Mutating a minibinder against the GRK1 RGS domain

The starting design is a 68-residue minibinder whose three helices rest against the RGS domain of human rhodopsin kinase, GRK1.

Target sequence: FESVCLEQPIGKKLFQQFLQSAEKHLPALELWKDIEDYDTADNDLQPQKAQTILAQYLDPQAKLFCSFLDEGIVAKFKEGPVEIQDGLFQPLLQATLAHLGQAPFQEYLGSLYFLRFL

Starting binder: PTEAELRAEMERKRAQVEAVQRRKAANGGGDPALQAEAVRIYVEMFHTTLDIGKVSPEMQRRHDEILQ

Here is the predicted structure of the unmutated complex.
């Protein structure tokens, strides 16, 4: 999973395109993309991007709420002030990628979507 | 290896992954050995297509289009 879908640019793009086509995978896909955007953003933009991530993916009332996330991980972001720093969301990213590597990756391989492009 | 040899290998791997996925569907999708086999074949196909891209300008353009 990691070497092809996460590290290799072509494999990553194909997997993300598959996820984009399925409504049930959109919360995980969008969280993944937004965390990467946060980690590459200018320091001036990180506070706003962090607030968006917390509001869109960790609030049970949000449209893109990521219910697959462990409550213990989510609670750490809600217990106190969030310190803006690089890698702030690394635990969240790891949990999201662990989720994607399970049933979503199995569905990707079973769909044979990648045969159109290889 | 030549482009023709790599493409022939890719065709064999396509048939293999399709056969594995049919067996997984027949078994209800829960067999860890079939899942591990599907992952291995996918990784091998991915390395093969990258190797084709090294010797085929047409395949390299296709890879570049995916990255857009």
């Amino acid at each position: 999973f990691e070497s092809v879908c996460l590290e290799q640019p072509i494999g990553k793009k194909l997997f993300q395109q598959f996820l984009q086509s399925a409504e049930k995978h959109l919360p995980a896909l969008e969280l993944w993309k937004d965390i990467e955007d946060y980690d590459t953003a200018d320091n001036d933009l990180q506070p706003q991007k962090a607030q968006t991530i917390l509001a869109q993916y960790l609030d049970p009332q949000a449209k893109l709420f990521c219910s697959f996330l462990d409550e213990g991980i989510v609670a750490k972001f809600k217990e106190g002030p969030v310190e803006i720093q690089d890698g702030l969301f690394q635990p969240l990213l790891q949990a999201t990628l662990a989720h994607l590597g399970q049933a979503p990756f199995q569905e990707y391989l079973g769909s044979l979507y990648f045969l159109r492009f290889l | 290896p030549t482009e023709a040899e790599l493409r022939a290998e890719m065709e064999r791997k396509r048939a293999q992954v399709e056969a594995v996925q049919r067996r997984k569907a027949a078994n209800g999708g829960g067999d860890p050995a079939l899942q591990a086999e599907a992952v291995r074949i996918y990784v091998e196909m991915f390395h093969t297509t990258l190797d084709i891209g090294k010797v085929s300008p047409e395949m390299q353009r296709r890879h570049d289009e995916i990255l857009q």

Binder helix 2 lies across the middle of the site, setting Tyr42, Met45 and Phe46 against a largely hydrophobic surface that includes target Val4, Phe114 and Leu118. Helix 1 meets target Leu112 and Leu115, while helix 3 covers the area around target Ile10. All structures and binding changes here are computed predictions, not measurements. Each variant is made from the current lead, initially the starting design, and compared with it.

1. Q: Binder Val39, in helix 2, rests against target Phe105. What does V39L do?

A: It is predicted to be damaging and is dropped. The variant has no reliable pose, so crowding by the longer side chain is only a guess.

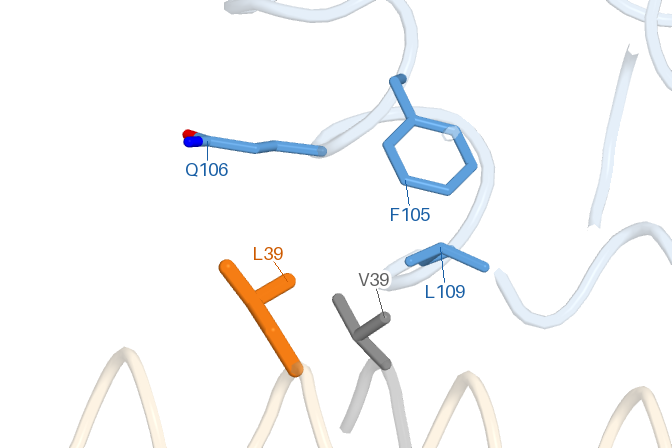
V39L near target Phe105, Gln106 and Leu109, with the old side chain gray, the new one orange and target residues blue. These views use one predicted model apiece and draw its polar contacts as dashes; the discussion ignores those that don't recur across predictions.

2. Q: Binder Thr49, in helix 2, touches target Leu118. How does T49A fare?

A: The prediction is that it is severely damaging, and the lead stands. The binder cannot be placed with confidence. Alanine lacks threonine's hydroxyl and branching methyl, and either might matter.

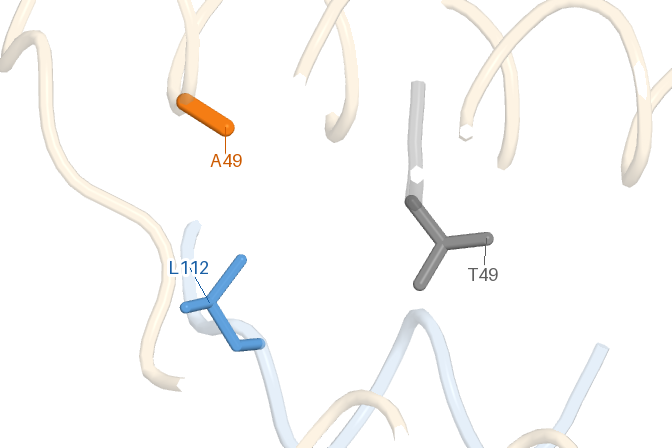
T49A with target Leu112, the old binder laid onto the new pose.

3. Q: In binder helix 1, Val17 touches target Leu112, while Gln21 meets target Gly110 and Leu112 and hydrogen-bonds to the Leu109 backbone. Arg62, in helix 3, grazes target Arg116 through Leu118. What follows from V17W+Q21L+R62V?

A: The combination is predicted to be damaging and is not kept. No dependable pose emerges, and no single mutation can be blamed.

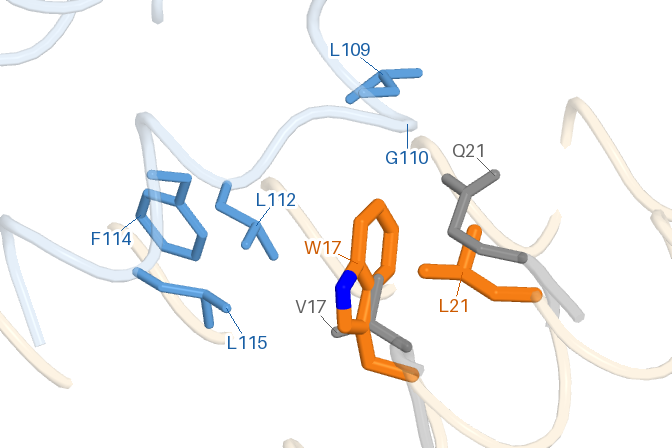
Q21L and V17W beside target Leu109, Leu112 and Leu115.

4. Q: What happens with T49S, at the helix 2 threonine that touches target Leu118?

A: It is predicted to be advantageous and becomes the current lead. Ser49 lies against target Phe117 and hydrogen-bonds to its backbone. The pose shifts: binder Phe46 gains target Phe114 and Phe117, binder His47 reaches target Ser3, and helix 1 gives up contacts with target Leu109, Leu112 and Leu115. Given alanine's result, the hydroxyl probably matters, and shedding threonine's methyl may let it reach the backbone.

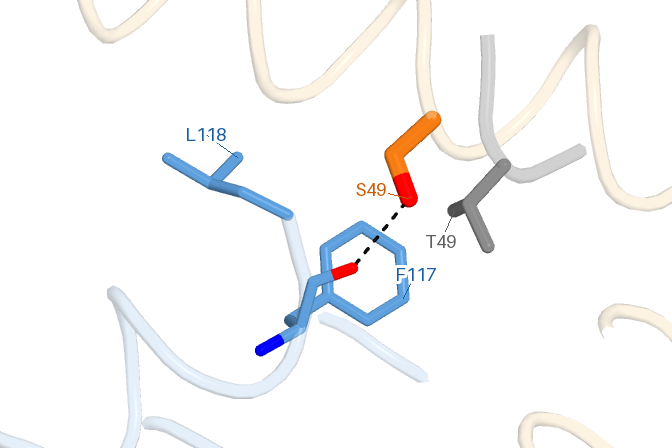
T49S beside target Phe117 and Leu118.

5. Q: Along binder helix 2, Tyr42 contacts target Leu109 and Phe114, Val43 touches target Val4, and His47 hydrogen-bonds to target Ser3. What does Y42K+V43E+H47F do?

A: It is predicted to be damaging, with some doubt, and is set aside. The pose moves, none of the new side chains holds a steady contact, and binder Leu67 loses its backbone hydrogen bond to target Lys13. The mutations' separate effects are unclear.

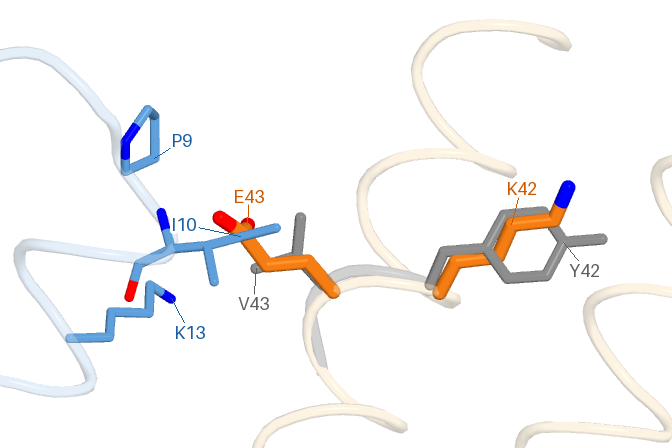
Y42K and V43E with target Pro9, Ile10 and Lys13, the old binder laid onto the new pose.

6. Q: Binder Ile41 in helix 2 and Met59 in helix 3 have no lasting target contact, while His47 bonds to target Ser3. How does I41L+H47F+M59K fare?

A: It is predicted to be tolerated, leaving the lead unchanged. Phe47 meets target Ser3 and Gln8, and Lys59 hydrogen-bonds to the backbone of target Phe117 and Leu118. Binder Arg62 and Leu67 lose hydrogen bonds to target Arg116 and Lys13 respectively, so gains and losses may cancel.

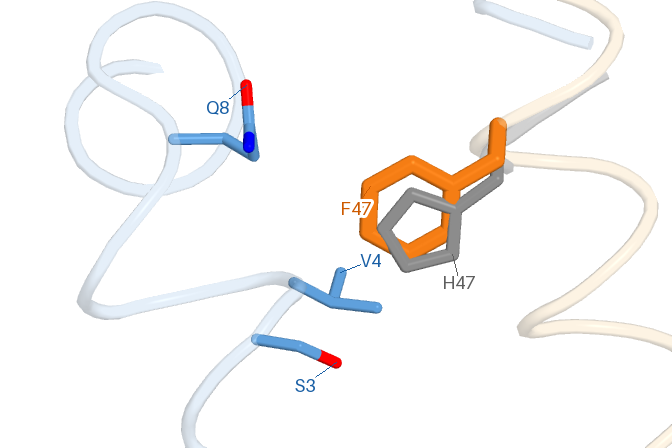
H47F beside target Ser3, Val4 and Gln8.

7. Q: Binder Tyr42 lies on target Leu109 and Phe114, and Val43 on target Val4. Gly53, also in helix 2, has no steady target partner. What comes of Y42K+V43E+G53A?

A: Predicted to be strongly advantageous, this variant becomes the current lead. Lys42 keeps tyrosine's partners and hydrogen-bonds to the target Leu109 backbone. Glu43 touches target Val4 and Phe105 and bonds to the Phe1 backbone. The backbone of binder Leu67 gains a bond to target Gln17. Lysine and glutamate may suit this surface because their carbon stems cover hydrophobic residues while their tips reach backbone. Ala53 makes no steady contact but may stabilize the helix, as alanine often does in place of glycine.

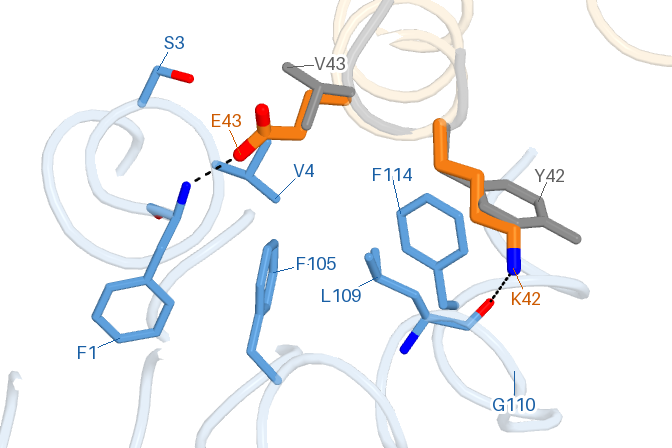
Y42K and V43E among target Phe1, Val4, Phe105, Leu109 and Phe114.

8. Q: Binder His47, in helix 2, now touches target Ser3 without a hydrogen bond. What does H47F do alone?

A: It is predicted to be slightly advantageous and is carried forward. Phe47 spans target Ser3, Val4 and Gln8, its larger ring probably covering this patch better. Binder Leu50 gains target Ile10, and binder Arg62 bonds to the target Leu118 backbone. This lead differs from variant 5 only by G53A, so Ala53 matters in this combination despite lacking a steady contact.

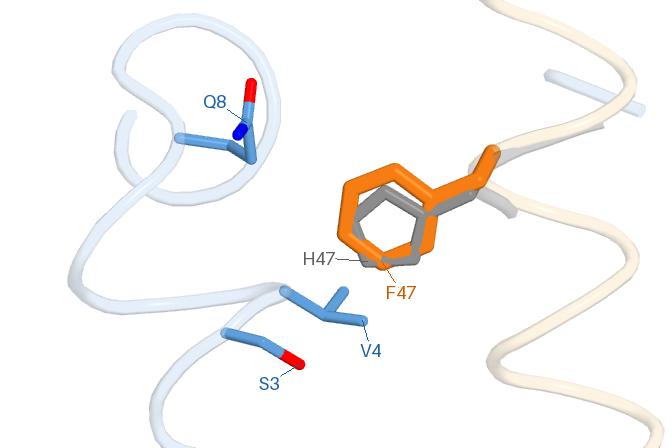
H47F with target Ser3, Val4 and Gln8.

9. Q: Binder Phe46, in helix 2, sits among target Val4, Gln8, Gly11, Phe114 and Phe117. What about F46L?

A: The mutation is predicted to be damaging, so Phe46 stays. Leucine retains target Val4, Phe114 and Phe117 but loses Gln8 and Gly11. It is probably too small to fill the space that the ring occupies.

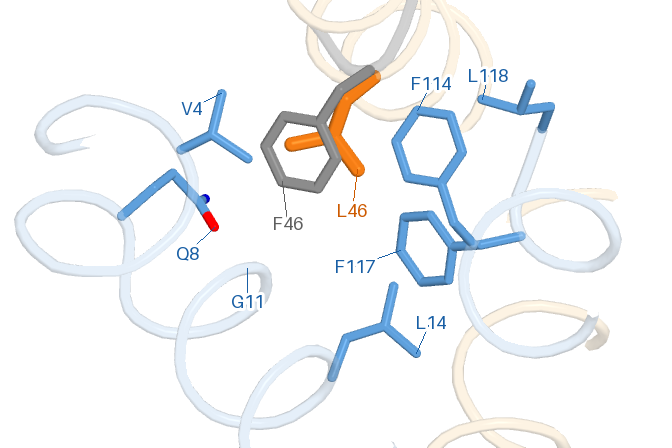
F46L among target Val4, Gln8, Gly11, Phe114 and Phe117.

10. Q: Binder Leu67, in helix 3, contacts target Ile10, Lys13 and Leu14, and its backbone hydrogen-bonds to target Lys13 and Gln17. How does L67I fare?

A: It is predicted to be tolerated but is not adopted. Ile67 keeps only the Ile10 contact and the Gln17 bond, which suggests some latitude in packing near the binder's end.

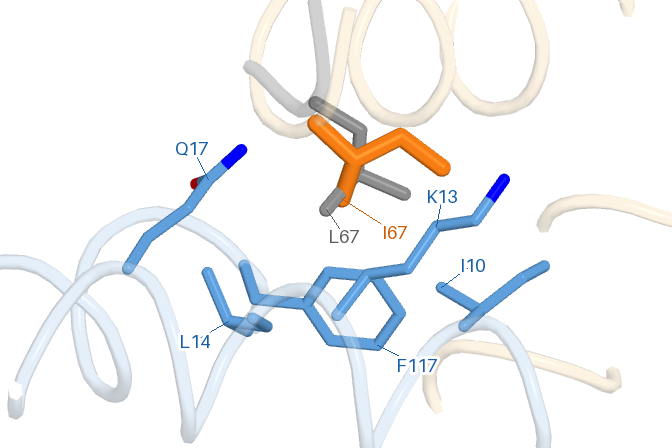
L67I beside target Ile10, Lys13, Leu14 and Gln17.

11. Q: Binder Arg14, in helix 1, only brushes target Leu118. What does R14Y do?

A: The swap is predicted to be neutral, and Arg14 remains. Tyr14 settles against target Leu118, but binder Gln35 and Lys42 lose hydrogen bonds to target Gln106 and Leu109 respectively, perhaps offsetting the gain.

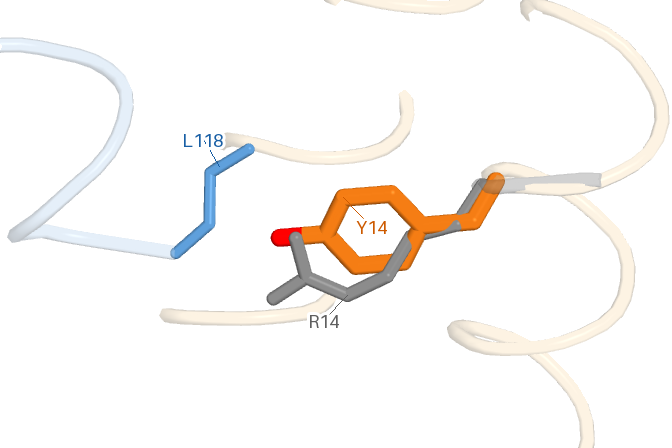
R14Y beside target Leu118.

12. Q: Binder Glu43 engages target Phe1, Val4 and Phe105. Phe46 bridges target Val4, Gln8 and Gly11 to Phe114 and Phe117, while binder Leu67 meets target Ile10, Lys13, Leu14 and Gln17. What follows from E43V+F46M+L67T?

A: This set is predicted to be severely damaging and is discarded. No trustworthy pose remains. Losing the Phe46 ring plausibly contributes, given F46L, but the mutations cannot be separated.

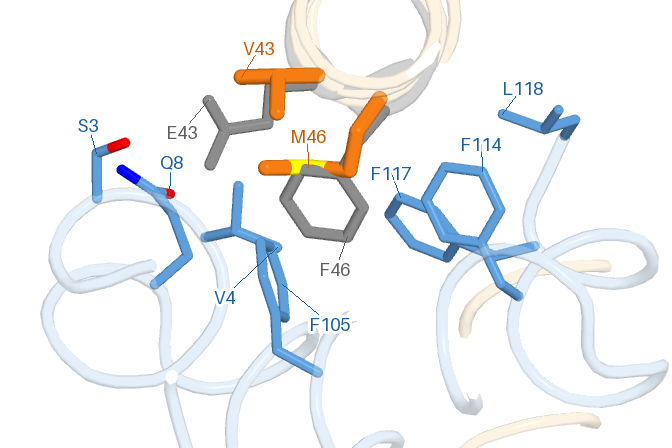
F46M and E43V among target Val4, Gln8, Phe105, Phe114 and Phe117.

13. Q: Binder Val39, in helix 2, now rests on target Leu109. What does V39L do in this setting?

A: It is predicted to be highly damaging, and valine is retained. Leu39 contacts target Phe105 instead. Helix 3 gains some contacts, but binder Met10, Leu50 and Arg62 lose interactions with target Leu118, Ile10 and Arg116 respectively. Leucine fares poorly in both backgrounds, suggesting that extra bulk here disturbs how helix 2 sits.

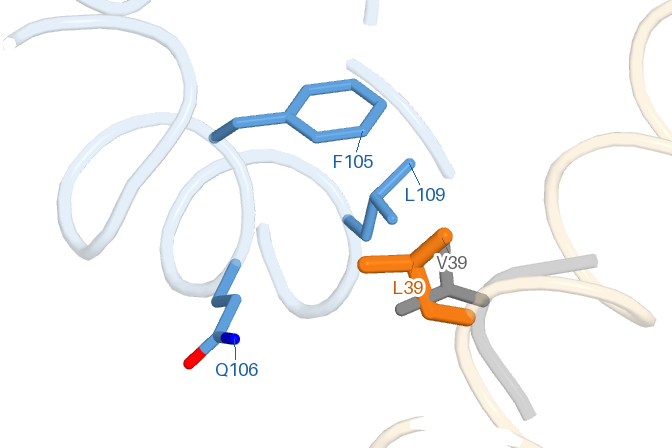
V39L with target Phe105, Gln106 and Leu109.

14. Q: Binder Arg14 grazes target Leu118. In helix 2, Phe47 covers target Ser3, Val4 and Gln8, and Leu50 touches target Gln8, Ile10 and Phe117. How does R14W+F47Q+L50I fare?

A: Together they are predicted to be damaging, and none is kept. Trp14 lies on target Leu115 and Leu118, Gln47 has only a hydrogen bond to target Gln8, and Ile50 retains only target Phe117. Thinner packing along helix 2 may outweigh the helix 1 gain, though no mutation is isolated.

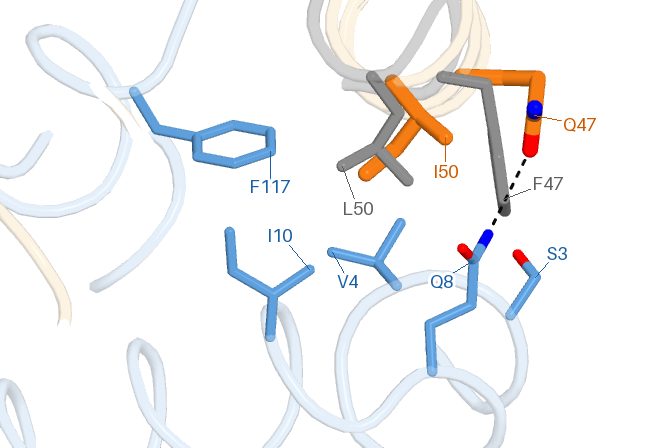
L50I and F47Q near target Ser3, Val4, Gln8, Ile10 and Phe117.

15. Q: Binder His63, in helix 3, leans on target Phe117 and hydrogen-bonds to its backbone. What does H63M do?

A: It is predicted to be damaging, so the lead holds. Met63 touches target Ile10 and Phe117 but cannot donate the hydrogen bond. Binder Ile66 gains packing, while binder Met10 and Ser49 lose target Leu118 and binder Leu50 loses target Ile10. The new hydrophobic contacts apparently do not make up for these losses.

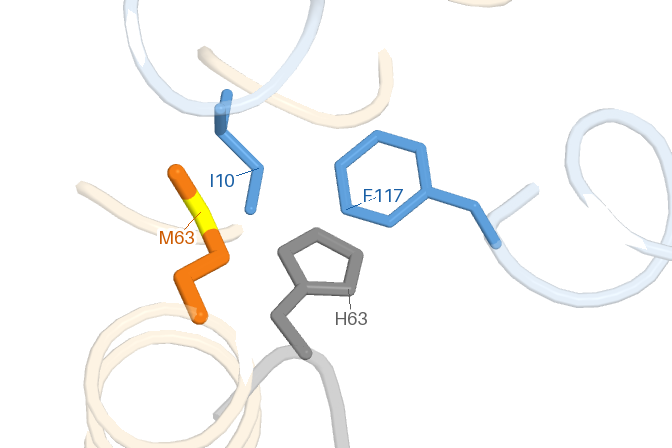
H63M beside target Ile10 and Phe117.

The best design overall is variant 8, carrying Y42K+V43E+H47F+T49S+G53A. Its modelled interface is confident, and its mutations together are predicted to be strongly advantageous over the start.

Final binder: PTEAELRAEMERKRAQVEAVQRRKAANGGGDPALQAEAVRIKEEMFFTSLDIAKVSPEMQRRHDEILQ

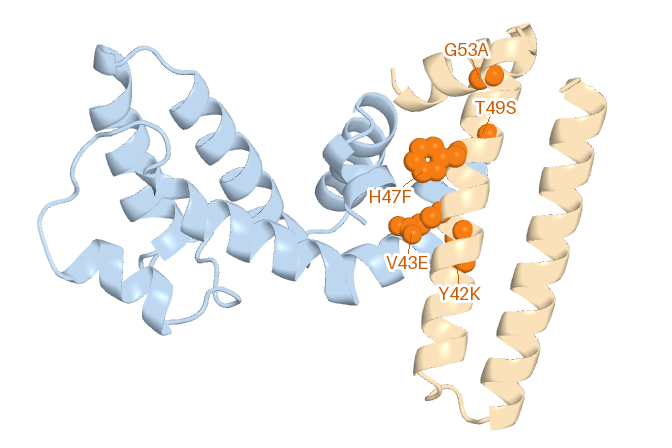
The final complex, with the target pale blue, the binder pale orange and side chains that differ from the start as orange spheres.

The predictions favor a binder that covers this target's hydrophobic surface while hydrogen-bonding to nearby backbone. Helix 2 carries most of the interface. It does best with compact Val39 against target Leu109, aromatic Phe46 between target Val4, Phe114 and Phe117, and a small hydroxyl side chain, Ser49, at the target Phe117 backbone. Binder Phe47 adds a little, and Leu50 extends the packing to target Ile10. Long, polar-tipped Lys42 and Glu43 reach the backbone of target Leu109 and Phe1, and are favored when binder Ala53 accompanies them. In helix 3, His63 supplies another backbone hydrogen bond, and position 67 accepts leucine or isoleucine.

The predictions argue against leucine at binder position 39 or 46, alanine at 49 and methionine at 63. Larger aromatic residues in helix 1 bring no predicted gain in the variants tried.